Substitutions in a nanobody against a bacterial DUF4314 domain-containing protein

The target is a bacterial DUF4314 domain-containing protein.

Target sequence: MNEWERLHQQAKRYQTEYPPGTRIMLLSTGRDPNPVEDQTRGTVKVVDDIGTLHCSFDNGRSLGVVPGEDSFRKLTEEELAEEQESGMTEDQGPVMGM

Starting nanobody sequence: EVQLVESGGGLVQPGGSLRLSCTASGMTSIIARMGWYRQAPGNQRELAATITRDGFTFYADSVKGRFTISRDKNTVYLQMNSLKPEDTAVYYCHLVVLLGGAKLKQYWGQGTQVTVSS

Computed backbone of the complex, before any changes:
């Protein structure tokens, strides 16, 4: 298996793990490593054919998140439940998003 | 040594168009993705558009429908139409190459200024 095929296999695993709509928290980016960067929540729009997560963050920022280079995690089951129950983080608008 | 040469920036009125280009050289590895990020004054760098080796494209919502990315070998282009003052930023060419072990390495251009103002 050549390296390009390995990359695509890895990308398919990420596509399965991070389907569109997956909620994540960005912890830092490799492009601008700020150790106190705001922990911004976002939504995976799509994982491309080389394994980059194209995300829309709640602050309006669009970023490609690269596993192994950028620090991020999925929201926990508890965090997801809180979003669904409160509605405060479910609404992308500022009126309800606190 | 990998080098990225950007061109096509400038000053344009709202509603105008610009075409950015970036040529990559010095790679010994496969280009996995090329693209454009942008950074407005006081903001963090964000994605504008990207295209993978096999032609997968992605656009930020803020530019979708107005910008078109394309690639010819080692050169990536960004056709920017219907430009708005909000598009004012330094635009950085972004290159991702495939290394052994399915690892990716990224490189950045020096940036080219795009200013949209009446």
């Amino acid at each position: 298996m050549n390296e390009w095929e390995r990359l695509h296999q890895q990308a398919k695993r990420y596509q399965t793990e991070y389907p569109p709509g997956t909620r994540i928290m960005l912890l830092s980016t490799g492009r601008d490593p700020n150790p106190v960067e705001d922990q911004t929540r976002g939504t995976v729009k799509v994982v491309d054919d080389i394994g980059t997560l194209h995300c829309s963050f709640d602050n309006g920022r669009s970023l490609g998140v690269v596993p192994g280079e950028d620090s991020f995690r999925k929201l926990t089951e508890e965090e997801l439940a809180e979003e669904q129950e409160s509605g405060m983080t479910e609404d992308q608008g500022p009126v309800m998003g606190m | 040594e990998v080098q990225l040469v950007e061109s096509g920036g400038g000053l344009v009125q709202p509603g105008g168009s610009l075409r950015l280009s970036c040529t990559a050289s010095g790679m010994t590895s496969i280009i996995a993705r090329m693209g454009w990020y942008r950074q407005a004054p006081g903001n963090q760098r964000e994605l504008a558009a990207t295209i993978t080796r096999d032609g997968f494209t992605f656009y930020a919502d803020s530019v979708k429908g107005r910008f078109t990315i394309s690639r010819d070998k080692n050169t990536v282009y960004l056709q920017m139409n219907s430009l708005k003052p909000e598009d004012t930023a330094v635009y950085y060419c972004h290159l991702v190459v495939l290394l052994g072990g399915a690892k990716l390495k990224q490189y950045w251009g020096q940036g080219t200024q795009v200013t949209v103002s009446s």

None of these binders has been made or assayed, so all structures and effects on binding are predictions.

The first variant introduces Arg33Trp in CDR1 and Ala102Tyr in CDR3. By the score it is far inferior to the parent, meaning the best design so far, which here is the starting nanobody. In the parent, binder Arg33 forms a salt bridge with target Asp48, lies against target Ile50 and Thr52, and hydrogen bonds to that threonine. Binder Ala102 touches target Arg6 and makes a backbone hydrogen bond to target Glu3. The variant cannot be placed reliably on the target. Either aromatic ring may be too bulky for its site, but their effects cannot be separated.

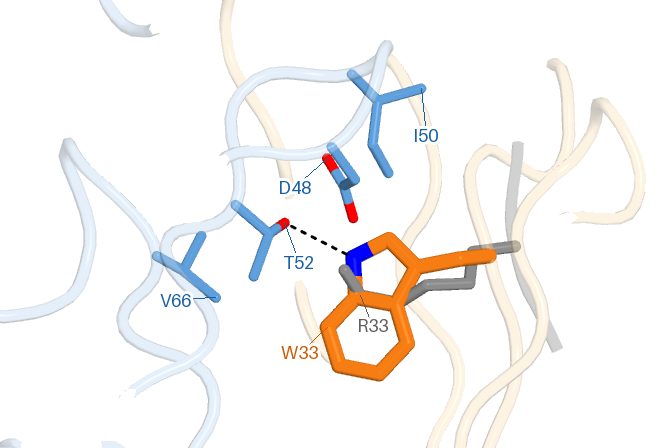
Arg33Trp, with the old side chain in gray, the new one in orange, and target Asp48, Ile50, Thr52 and Val66 in blue. The close-ups each come from a single predicted structure, whose polar contacts are dashed; the text goes by what most predictions agree on, which may be fewer bonds.

Leu104Ser, in CDR3, is far inferior by the score and is discarded. The leucine rests against Leu7 of the target's N-terminal helix, whereas the serine variant yields no dependable model of the complex. A short polar side chain probably cannot cover this nonpolar surface as leucine does.

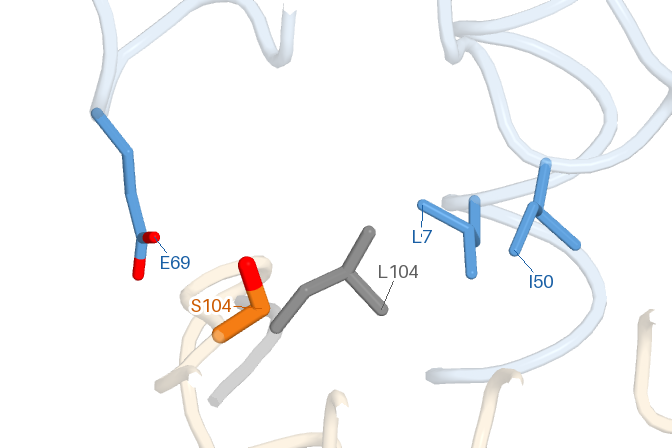
Leu104Ser beside target Leu7, Ile50 and Glu69.

Pairing Thr52Leu in CDR2 with Ala102Gly in CDR3 gives a variant that scores as greatly inferior, so the parent stands. Binder Thr52 hydrogen bonds to target Asp49 and fits against both that residue and target Ile50. Leucine has no hydroxyl for this bond, while glycine removes the methyl group near target Arg6 and makes the loop more flexible. No binding arrangement is predicted with confidence, and either substitution could be responsible.

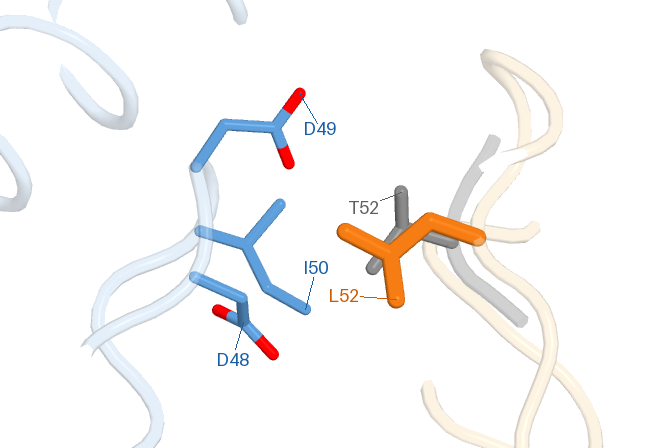
Thr52Leu with target Asp48, Asp49 and Ile50.

Val96Ile, in CDR3, is superior by the score and becomes the parent. Valine makes no consistent contact with the target, but isoleucine, longer by a carbon, just reaches target Ile50, Thr52 and Val66. Binder Ala32 also comes to rest against target Ile50. The added carbon plausibly fills a small, largely nonpolar gap while keeping the branched shape of valine.

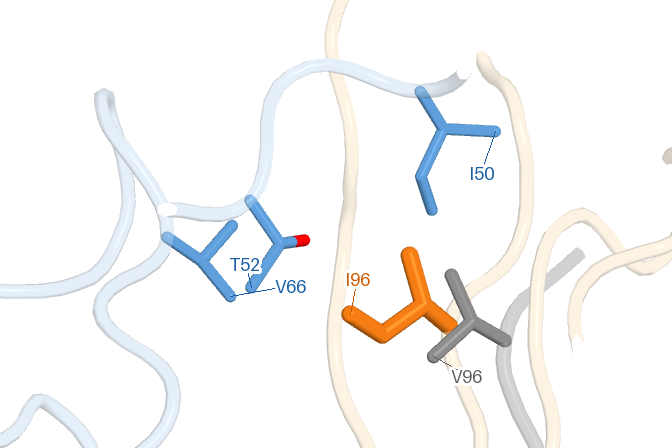
Val96Ile near target Ile50, Thr52 and Val66.

The CDR2 substitution Phe56His scores as inferior to this new parent and is not kept. Phenylalanine lies across target Val46, Asp48 and Asp49, whereas histidine contacts only Asp49, to which it hydrogen bonds. Binder Phe58 gains contact with target Asp48, but binder Thr52 loses target Ile50 and binder Asp54 loses target Trp4. The new polar bond apparently does not make up for the lost packing.

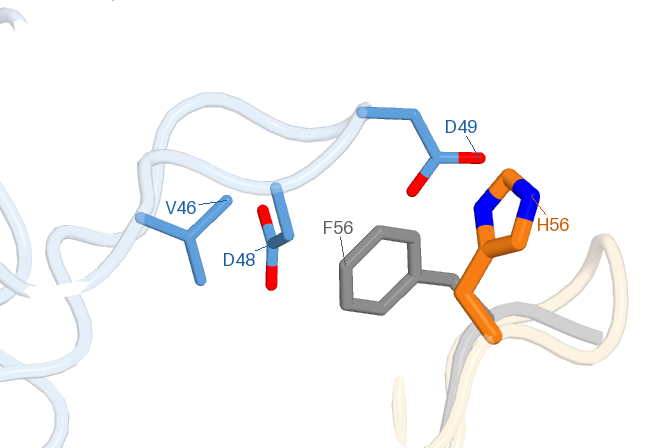
Phe56His alongside target Val46, Asp48 and Asp49.

With Ser29Gly in CDR1, the score is essentially unchanged and the parent is retained. Neither residue engages the target consistently, which suggests that this side chain contributes little. Elsewhere, binder Thr52 picks up a contact with target Asp48, and binder Trp108 parts from target Arg31.

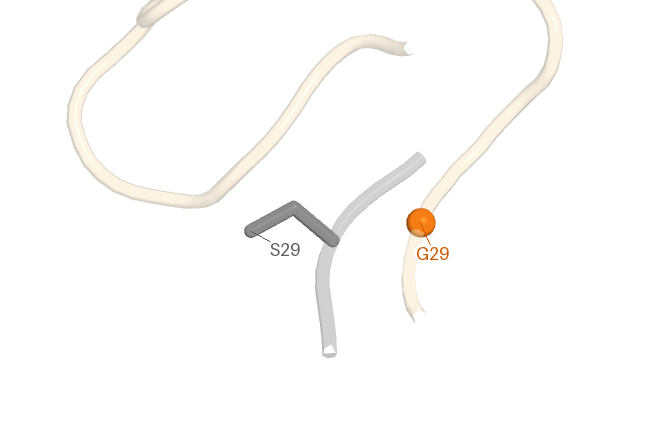
Ser29Gly, with no target residue close enough to be drawn.

Arg53Ile, in CDR2, is inferior by the score and is dropped. Both side chains lean on target Trp4, so the contacts do not explain the difference. One possibility is that the flat, charged end of arginine suits the indole ring better than a branched hydrocarbon does.

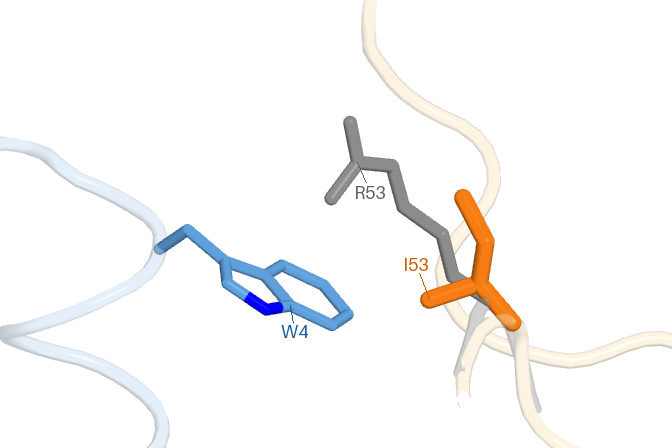
Arg53Ile next to target Trp4.

The score rates the binder substitution Thr52Arg far inferior, and threonine stays. Its hydrogen bond to target Asp49 and its fit against target Asp49 and Ile50 give way to a complex too uncertain to interpret. Although a positive charge might seem suited to target Asp48 and Asp49, the site probably requires a short hydrogen bond donor and cannot accommodate arginine.

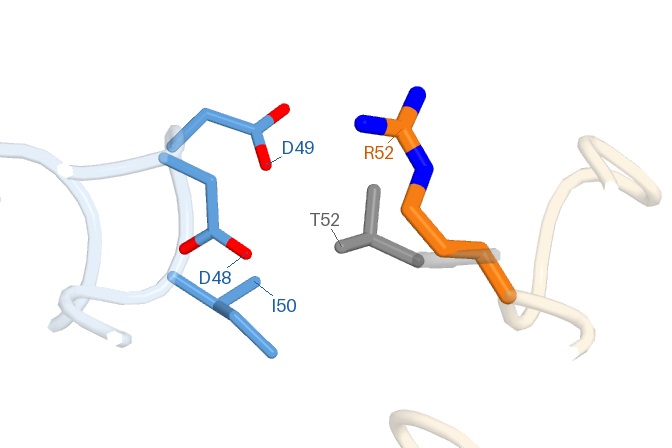
Thr52Arg beside target Asp48, Asp49 and Ile50.

A variant combining Thr57Ile in CDR2 with Gly100Arg in CDR3 is superior by the score, and both substitutions pass into the parent. Binder position 57 has no persistent target contact with either side chain, and position 100 only grazes target Glu3 before and after. The contacts therefore leave the gain unexplained. Arginine may offer a loose electrostatic attraction to the glutamate, and isoleucine may steady the binder's own structure, but neither substitution can be credited alone.

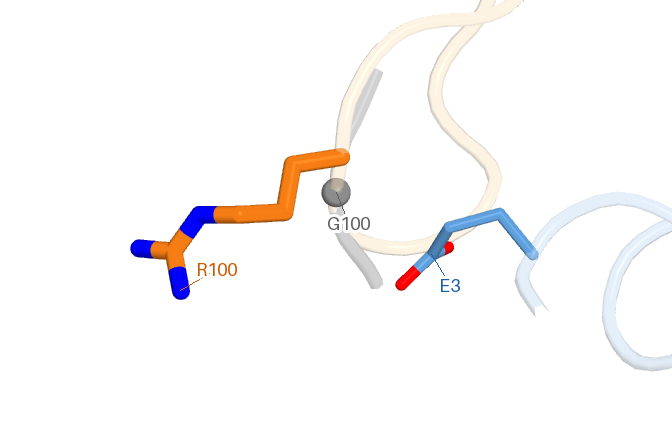
Gly100Arg near target Glu3.

Phe56Leu is inferior to the updated parent by the score and is set aside. Leucine keeps the contacts with target Asp48 and Asp49 but, like histidine, loses target Val46. Hydrophobicity alone thus seems insufficient here, and the reach of the phenyl ring may be what matters.

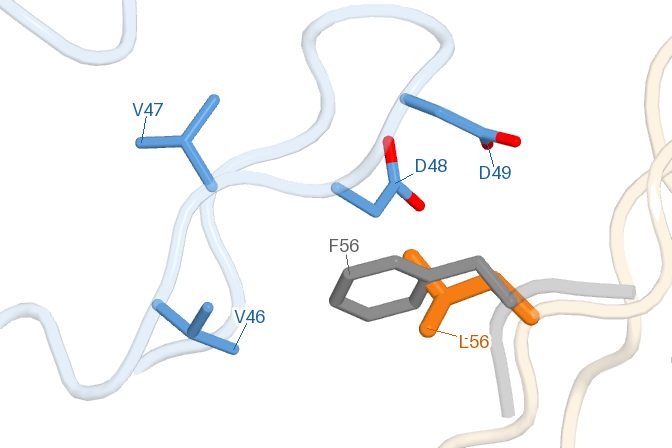
Phe56Leu with target Val46, Val47, Asp48 and Asp49.

Nearby in CDR2, Phe58Ile produces a far inferior score, leaving the parent in place. Phenylalanine covers Lys45, Val46 and His54 on the target's strands, and isoleucine retains only His54. Binder Phe56 also loses its hold on target Val46. The neighboring rings appear to work together over this surface, so that replacing one can disturb the other.

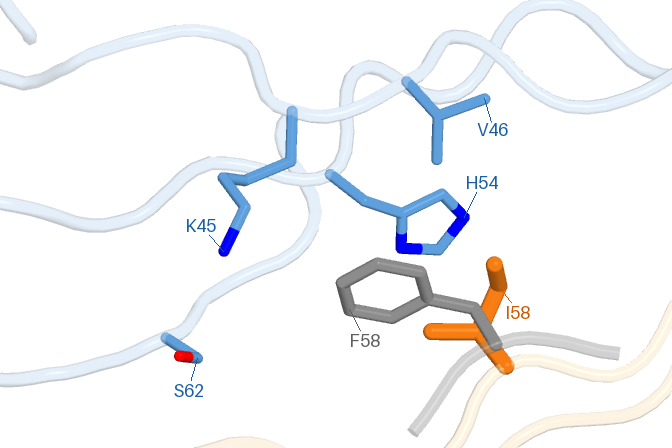
Phe58Ile among target Lys45, Val46, His54 and Ser62.

By the score, Phe56Arg is greatly inferior, and it is not carried forward. Arginine touches target Asp49 but gives up Val46 and Asp48, and it forms no salt bridge with either aspartate. Binder Thr52 loses its hydrogen bond to target Asp49, and binder framework residues Tyr37 and Leu47 lose their packing against target Leu63 and Ser62, respectively. A new backbone hydrogen bond from binder Ala102 to target Gln10 evidently does not compensate. This wider disturbance may explain why arginine fares worse than histidine or leucine.

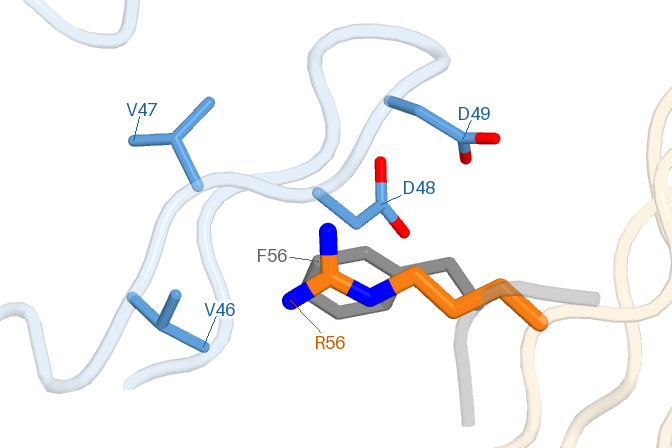
Phe56Arg alongside target Val46, Val47, Asp48 and Asp49.

Thr52Ala in the binder scores as far inferior and is rejected. Alanine only brushes target Asp49, without the hydrogen bond or the contact with target Ile50. Binder Arg33 also loses its hydrogen bond and packing with the target's own Thr52, and binder Leu47 no longer packs against target Ser62. Since a smaller residue is costly here as well as a larger one, the site seems to favor the combination of compact shape and hydroxyl that threonine offers.

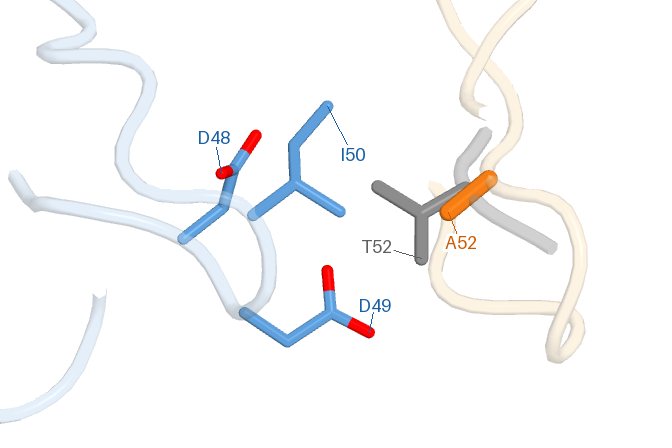
Thr52Ala near target Asp48, Asp49 and Ile50.

For Arg53Phe the score is inferior, and arginine is retained. Phenylalanine still sits against target Trp4, so the contacts again show no cause. With both an aliphatic and an aromatic replacement falling short, the positive charge may be the useful feature, perhaps through a cation–π interaction with the tryptophan.

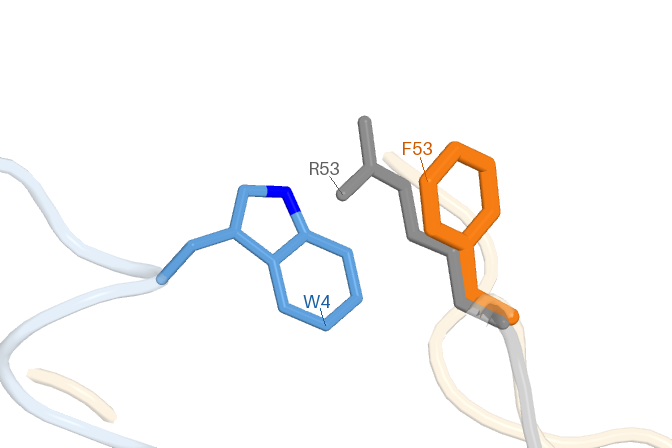
Arg53Phe beside target Trp4.

Gly101Leu, in CDR3, is level with the parent by the score and is not adopted. Both residues hydrogen bond to target Glu3 through the backbone. Such a bond needs no particular side chain, which probably explains why leucine is tolerated without benefit.

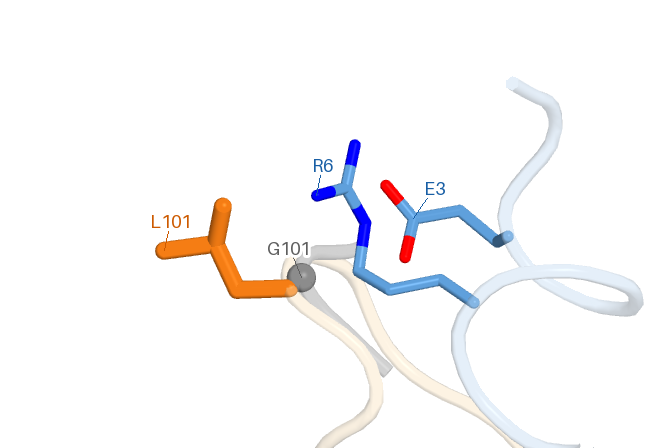
Gly101Leu with target Glu3 and Arg6.

In CDR1, Arg33Ala is superior by the score and is taken into the parent. The salt bridge to target Asp48 disappears, as do the hydrogen bond and packing with target Thr52, leaving alanine in faint contact with target Ile50. Packing is also lost between binder Leu47 and target Ser62, and between binder Phe56 and target Asp49. In exchange, binder Ala102 and Gln106 gain backbone hydrogen bonds to target Gln10 and Glu69, respectively. Accommodating a long charged side chain and stripping it of water may cost more than its bonds return, and its removal may let CDR3 settle more favorably. A preference for a small residue would also fit the earlier Arg33Trp result, although that variant carries Ala102Tyr as well.

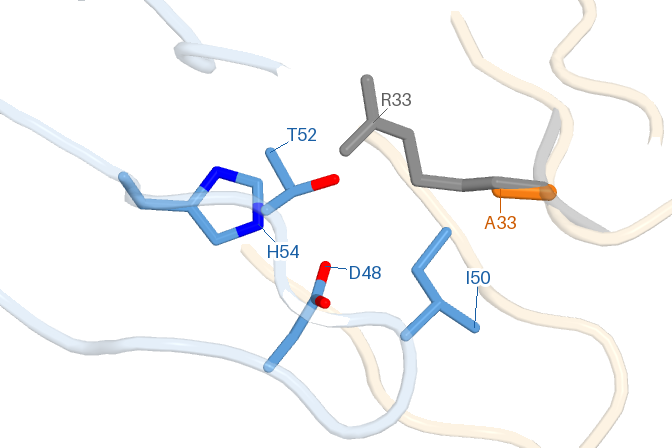
Arg33Ala near target Asp48, Ile50, Thr52 and His54.

Phe58Tyr leaves the score about the same, so phenylalanine remains. Tyrosine preserves the contacts with target Lys45, Val46 and His54. Binder Thr52 gains contact with target Asp48, while the salt bridge between binder Asp61 and target Lys45 is lost. Set beside the isoleucine result, this suggests that the aromatic ring is the important feature and that the hydroxyl brings no net advantage.

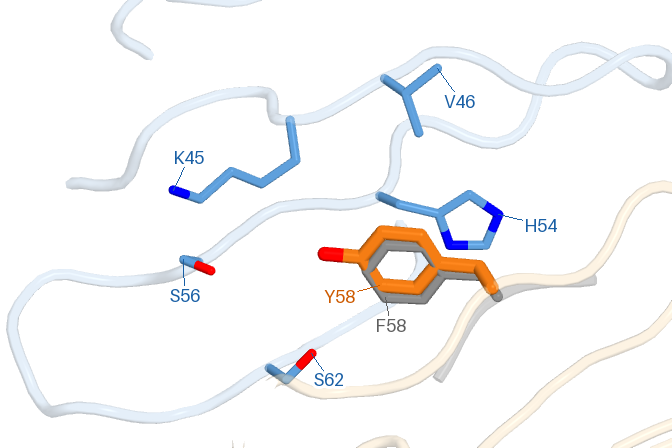
Phe58Tyr among target Lys45, Val46, His54, Ser56 and Ser62.

The best design overall carries Arg33Ala, Thr57Ile, Val96Ile and Gly100Arg. It is far superior to the starting nanobody by the score, and its interface is predicted with confidence.

Final nanobody sequence: EVQLVESGGGLVQPGGSLRLSCTASGMTSIIAAMGWYRQAPGNQRELAATITRDGFIFYADSVKGRFTISRDKNTVYLQMNSLKPEDTAVYYCHLIVLLRGAKLKQYWGQGTQVTVSS

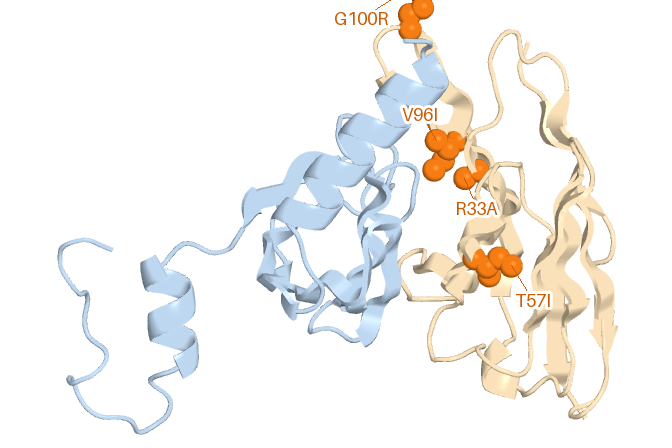
The whole final complex, with the target in pale blue, the binder in pale orange and the side chains that differ from the start as orange spheres.

Against this target, the predictions favor a binder whose CDR2 fits closely over the target segment from Lys45 to Ile50. Binder position 52 is best served by threonine, which bonds to target Asp49, position 56 by a phenylalanine that reaches target Val46, and position 58 by phenylalanine or tyrosine over target Lys45, Val46 and His54. At the target's helix, they favor binder Arg53 against Trp4 and binder Leu104 against Leu7. Around target Ile50, they prefer a small alanine at binder position 33 and a nonpolar isoleucine at 96. Binder Ile57 and Arg100 are supported only as a pair, and positions 29 and 101 tolerate the substitutions tried. Binder Leu98 on the helix and the framework contacts with target Asn59 and Arg61 to Gly64 also belong to the modelled interface, although no variant probes them.

The predictions disfavor shortening binder Thr52 to alanine or enlarging it, trading the phenyl rings at 56 and 58 for smaller side chains, replacing Arg53 with a hydrophobic residue, and making position 104 small and polar. They also argue against placing arginine beside target Asp48 and Asp49 for its charge alone, since at binder positions 33, 52 and 56 an uncharged residue of suitable shape is predicted to bind better.